The binder covers a patch of the binding subunit of the Escherichia subtilase family AB5 toxin where a helix, ending in tyrosines and threonines, runs into a short loop beside two strands. This surface offers exposed backbone, a methionine and several charged side chains.

Target sequence: MKVWSALFLFMLVFTSPAKAEWTGDKTEGMYSEVMINKIHTGQFNSSPYFCLEAEQSEDKTIKACLLRNDSKWHPSFDTLYLQTMYFYTTGERIRLYYEPNVWSNEDFKKSLTSNALVGYSTCKEEACFGPRREKDK

The starting design is a 93-residue minibinder that meets the target through its second and third helices: SDSPEEIEEVMRKIRPLIDKLAEIYEETPESDKAFKREVKILYNGLQTVVGRLEAGAISKAEAKQLLARIVESFRERGADELADEQQALLDSL

All structures and binding outcomes here are computational predictions, not measurements. Each mutant is made from, and compared with, the best design so far, called the incumbent. Residues belong to the binder unless assigned to the target.

## Mutant 1: Ile41→Phe/Ser73→Thr

The predicted affinity conferred by Ile41→Phe/Ser73→Thr falls far below that of the starting design. Originally, Ile41 in helix 2 rests against target Met35 and Gly91, while Ser73 in helix 3 hydrogen-bonds to the backbone of target Thr90. The mutant cannot be placed reliably, so its contacts offer no explanation.

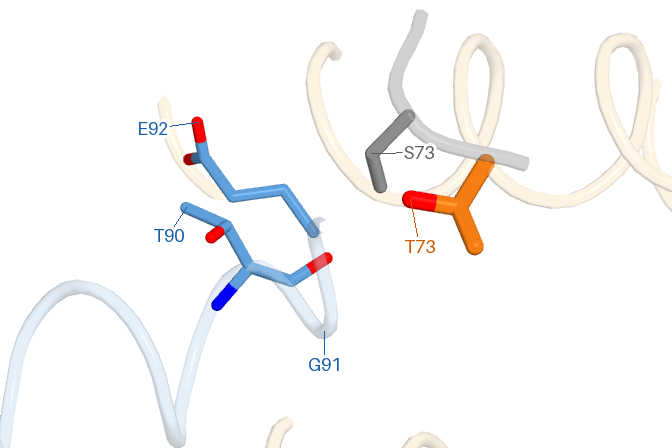
Ser73→Thr is overlaid on the earlier pose, with the old side chain gray, the new one orange, and target Thr90, Gly91 and Glu92 blue. Here and below, any dashes link polar atoms that lie close in one sampled model; the text follows the consensus of the predictions, so the two can differ.

## Mutant 2: Asn44→Thr/Ser73→Ile

Applied to this binder, Asn44→Thr/Ser73→Ile is predicted to be detrimental to binding. Both edits replace hydrogen-bonding residues, Asn44 in helix 2 being the partner of target Tyr88. Disturbing those bonds may be costly, although the mutant's pose is uncertain.

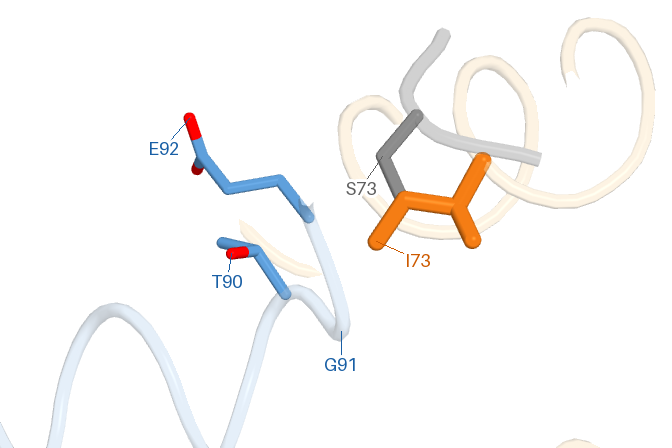
Ser73→Ile is overlaid on the earlier pose beside target Thr90, Gly91 and Glu92.

## Mutant 3: Ser73→Val/Phe74→Arg

With Ser73→Val/Phe74→Arg, modelled binding gets better, and this mutant becomes the incumbent. Val73 gives up serine's hydrogen bond but lies against target Thr90 and Glu92. Arg74, like the phenylalanine before it, only grazes the target, and Arg77 loses its bond to the backbone of target Gly91. Packing may compensate, but neither edit can be credited alone.

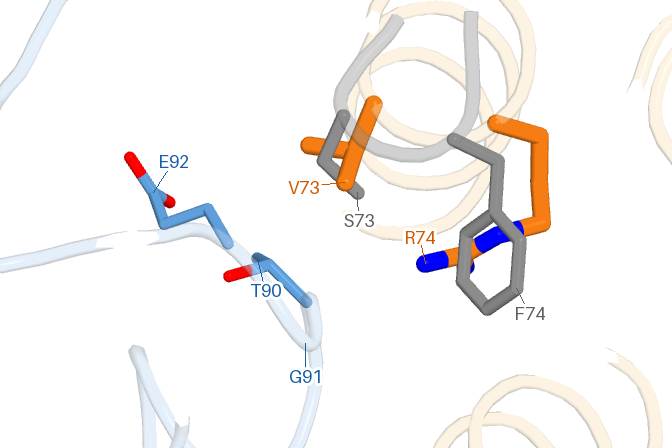
Ser73→Val/Phe74→Arg is shown with target Thr90, Gly91 and Glu92.

## Mutant 4: Val73→His

The Val73→His variant is predicted to bind far worse. No dependable pose emerges, but the larger, polar ring plausibly fits poorly where valine meets target Thr90 and Glu92.

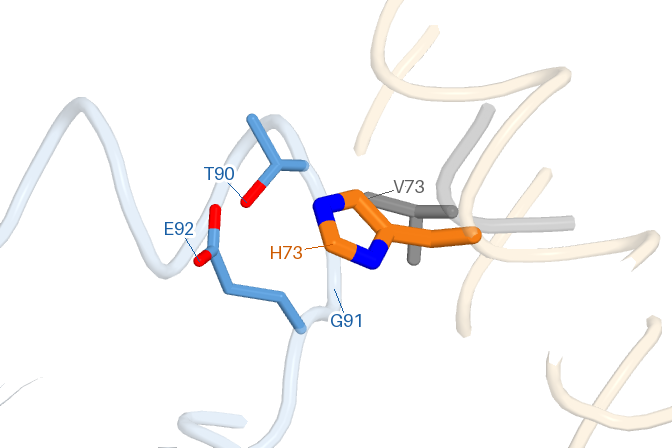
Val73→His is shown beside target Thr90, Gly91 and Glu92.

## Mutant 5: Gly45→His

The result for Gly45→His is that computed binding deteriorates sharply. Gly45, in helix 2, just brushes target Thr89. The mutant's placement is unresolved, but there may be no room for a ring where glycine has only a hydrogen.

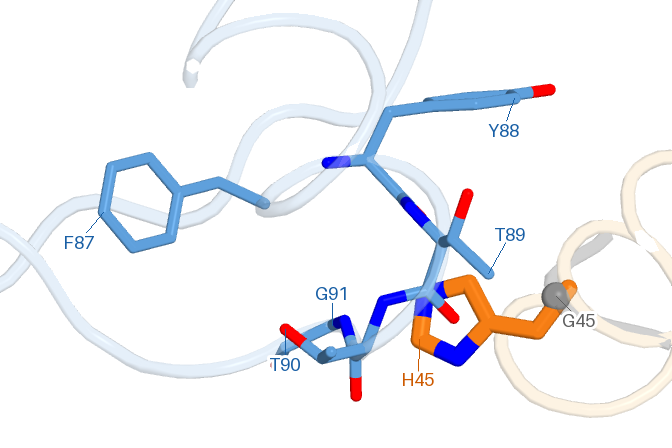
Gly45→His is overlaid on the earlier pose near target Phe87 through Gly91.

## Mutant 6: Ile41→Phe

Predicted binding after Ile41→Phe improves greatly, and the edit is carried forward. The ring keeps contact with target Met35 and exchanges target Gly91 for Asn37 and Glu55, while binder Lys40 gains a salt bridge to target Glu55. A broad aromatic face appears to span the two strands better than isoleucine. The same edit appears in mutant 1, whose loss therefore probably reflects Thr73 or the absence of Val73 and Arg74.

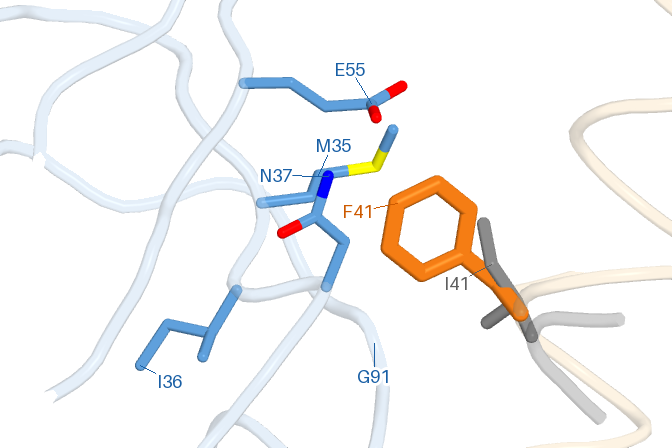
Ile41→Phe is shown with target Met35, Ile36, Asn37, Glu55 and Gly91.

## Mutant 7: Arg37→Ile

The predicted affinity conferred by Arg37→Ile trails that of the incumbent. Arg37, in helix 2, pairs with target Glu55 and touches target Glu58, whereas isoleucine scarcely reaches target Met35. A new salt bridge from Lys33 to target Glu58 apparently does not replace the lost one.

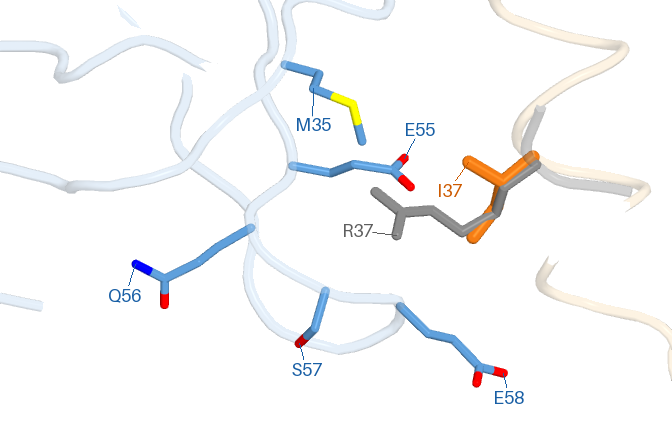
Arg37→Ile is shown with target Met35 and Glu55 through Glu58.

## Mutant 8: Arg69→Lys/Arg77→Phe

Applied to helix 3, Arg69→Lys/Arg77→Phe is predicted to be highly detrimental. In the incumbent, Arg69 touches target Thr90 and forms a salt bridge with target Glu92, while Arg77 lies on target Met35, near the like charge of target Arg93. Conserving one charge and removing a possible repulsion looks harmless, and without a reliable pose the loss remains unexplained.

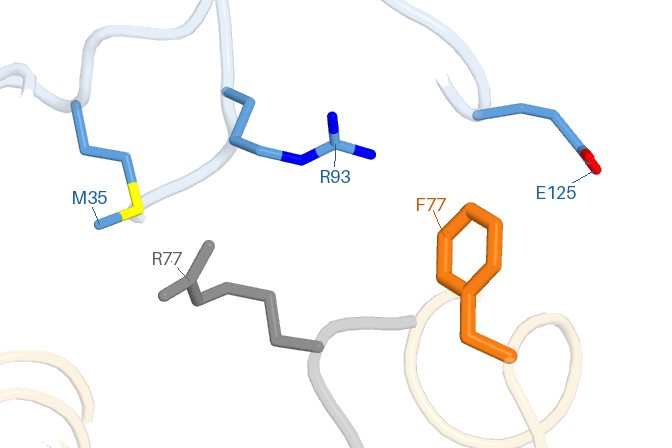
Arg77→Phe is overlaid on the earlier pose near target Met35, Arg93 and Glu125.

## Mutant 9: Lys40→Met/Val73→Ile

With Lys40→Met/Val73→Ile, modelled binding gets worse. Met40 cannot form the salt bridge to target Glu55, while Ile73 retains valine's contact with target Glu92. The missing charge is a plausible cause, though not isolated, and new bonds from Lys33 and Arg77 do not seem to offset it.

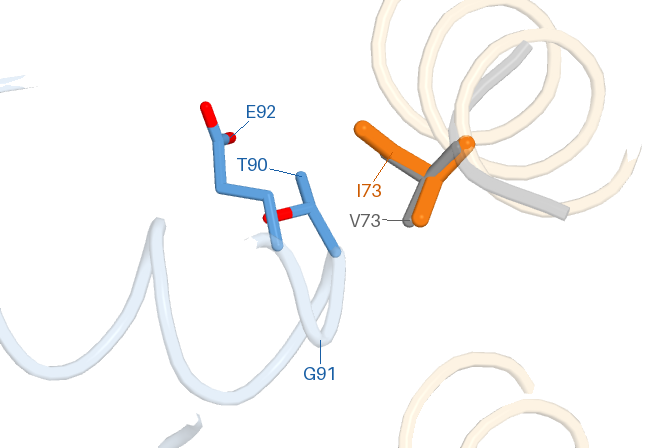
Val73→Ile is shown beside target Thr90, Gly91 and Glu92.

## Mutant 10: Arg37→Glu/Val49→Leu

The Arg37→Glu/Val49→Leu variant is expected to bind far worse. Glu37 puts a negative charge beside target Glu55, which also loses its contacts with binder Lys40 and Phe41. Further along helix 2, Leu49 lacks valine's marginal contact with target Thr89, and binder Thr48 disengages from that residue. Repulsion probably contributes, but the leucine may too.

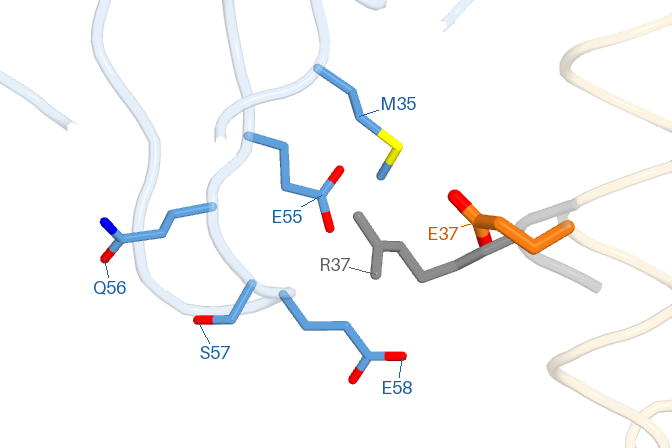
Arg37→Glu is shown with target Met35 and Glu55 through Glu58.

## Mutant 11: Asn44→Gln/Arg52→Tyr

The result for Asn44→Gln/Arg52→Tyr is that predicted binding improves, and both edits join the incumbent. Asn44 by now only leans on target Tyr88, whereas glutamine, one methylene longer, also hydrogen-bonds to the backbone of target Ile36 and Tyr88. Tyr52 skims target Met85 and Thr89, where arginine had no lasting contact. Elsewhere, Arg37 and Arg74 gain bonds to the backbone of target Glu55 and Gly91, respectively. Glutamine's reach is an attractive explanation, but the edits are not tested separately.

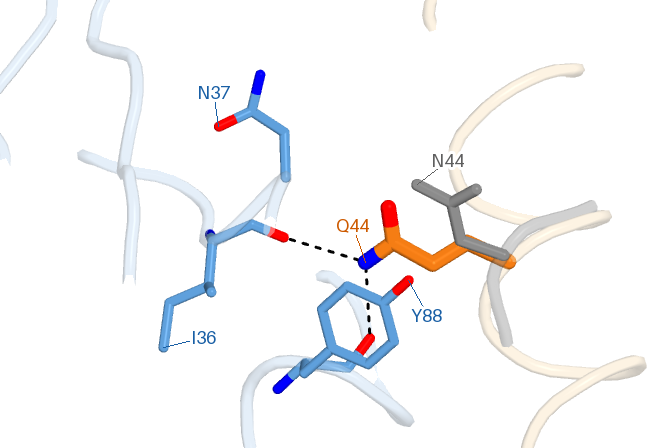
Asn44→Gln is shown with target Ile36, Asn37 and Tyr88.

## Mutant 12: Phe41→Met/Leu66→Asn

Computed binding after Phe41→Met/Leu66→Asn deteriorates severely. Met41 leaves the strands for target Gly91, and Lys40 loses its salt bridge. In helix 3, the polar Asn66 hardly meets target Tyr86 and Thr89, which leucine had covered. Packing thus seems to suffer at two sites.

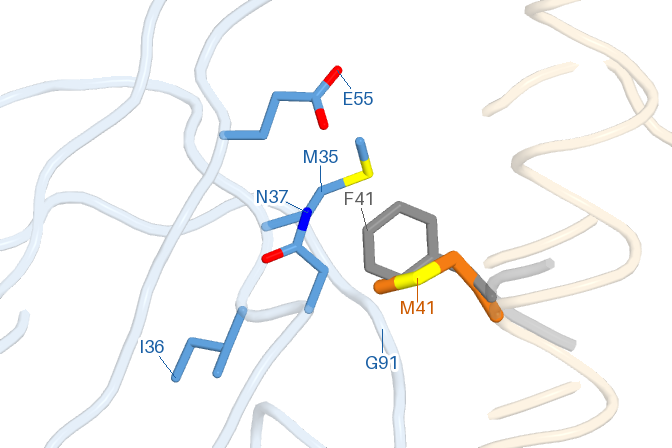
Phe41→Met is shown with target Met35, Ile36, Asn37, Glu55 and Gly91.

## Mutant 13: Ile70→Lys

The predicted affinity conferred by Ile70→Lys lags far behind that of the incumbent. Ile70 sits against target Thr89, whereas lysine bonds to that residue's backbone and touches target Thr90. However, Gln44 and Arg74 lose their bonds to the backbone of target Tyr88 and Gly91, suggesting that a charge in this packed position unsettles its surroundings.

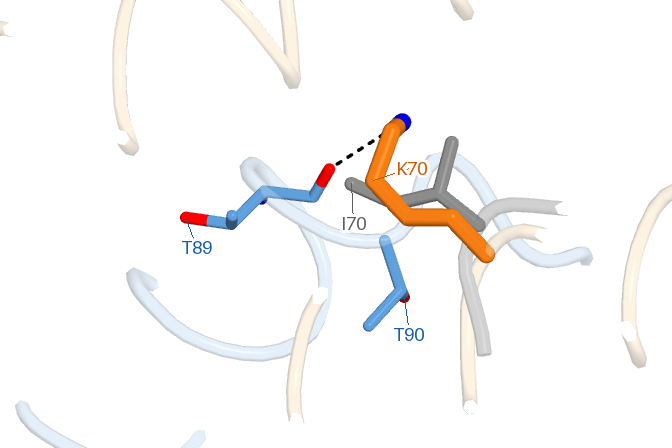
Ile70→Lys is shown beside target Thr89 and Thr90.

## Mutant 14: Phe41→Met/Val73→Asn

Applied to the incumbent, Phe41→Met/Val73→Asn is predicted to be strongly detrimental. Met41 reaches target Met35 and Gly91 but not target Ile36, Asn37 or Glu55, and Lys40 trades its salt bridge for a bond to the backbone of target Asn37. Asn73 bonds to the backbone of target Thr90, which appears to be insufficient compensation.

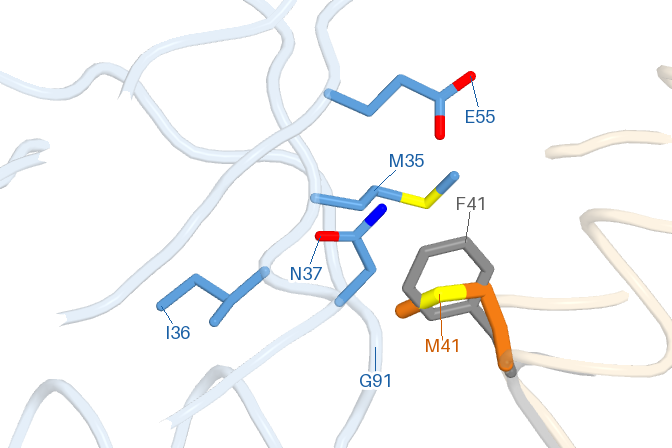
Phe41→Met is shown among target Met35, Ile36, Asn37, Glu55 and Gly91.

## Mutant 15: Arg37→Lys/Phe41→Met

With Arg37→Lys/Phe41→Met, modelled binding gets worse. Lys37 preserves the salt bridge to target Glu55 but not arginine's bond to its backbone. Met41 again covers less of the strands, and the Lys40 salt bridge again disappears, suggesting that phenylalanine helps to organize this region.

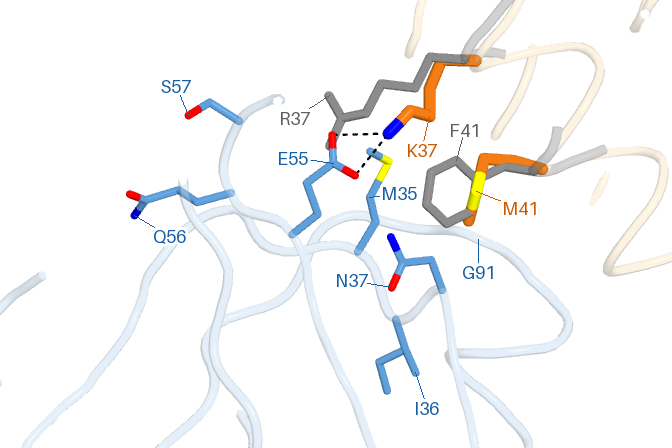
Arg37→Lys/Phe41→Met is shown with target Met35 through Asn37, Glu55 through Ser57, and Gly91.

## Mutant 16: Phe41→Ser/Gln44→Arg

The Phe41→Ser/Gln44→Arg variant is predicted to bind worse. The small Ser41 makes only glancing contact, and Arg44 stays against target Tyr88 but exchanges glutamine's backbone bonds for a bond to target Asn37. Target Glu55 also loses contacts with binder Arg37 and Lys40, so a looser hold on the strands may explain the decline.

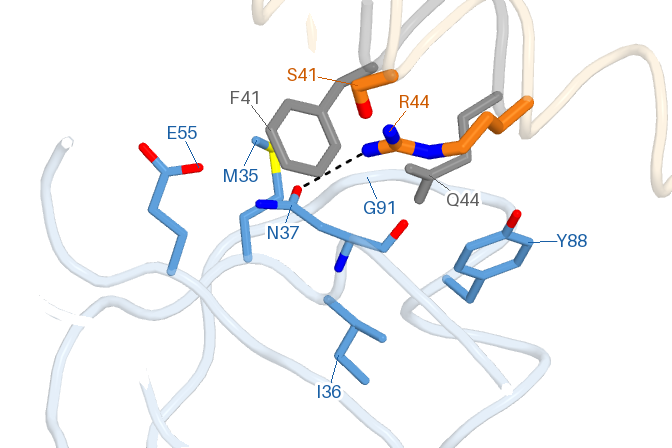
Phe41→Ser/Gln44→Arg is shown with target Met35 through Asn37, Glu55, Tyr88 and Gly91.

## The resulting interface

The best design is mutant 11, which carries Ile41→Phe/Asn44→Gln/Arg52→Tyr/Ser73→Val/Phe74→Arg. Its interface is confidently modelled, and it is predicted to bind far better than the starting design.

Final sequence: SDSPEEIEEVMRKIRPLIDKLAEIYEETPESDKAFKREVKFLYQGLQTVVGYLEAGAISKAEAKQLLARIVEVRRERGADELADEQQALLDSL

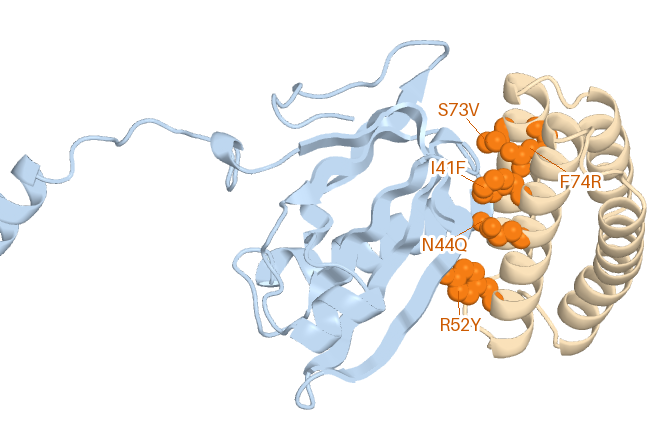
The final complex shows the target in pale blue and the binder in pale orange, with side chains that differ from the start as orange spheres.

On helix 2, the predictions favor an aromatic ring at position 41 across the target's strands, with Arg37 and Lys40 supplying positive charge around target Glu55. They also favor glutamine at 44, introduced together with Tyr52, to reach the backbone of target Ile36 and Tyr88. On helix 3, they favor aliphatic residues at 66 and 70 against the end of the target's helix, a compact valine at 73, and arginines at 69, 74 and 77 meeting target Glu92, Gly91 and Met35, although most of these preferences rest on paired edits.

The predictions argue against histidine at 45 or 73, lysine at 70, loss of the positive charge at 37, and giving up the ring at 41. On this surface, they generally disfavor a new hydrogen bond that comes at the expense of that ring's packing or the salt bridges around it.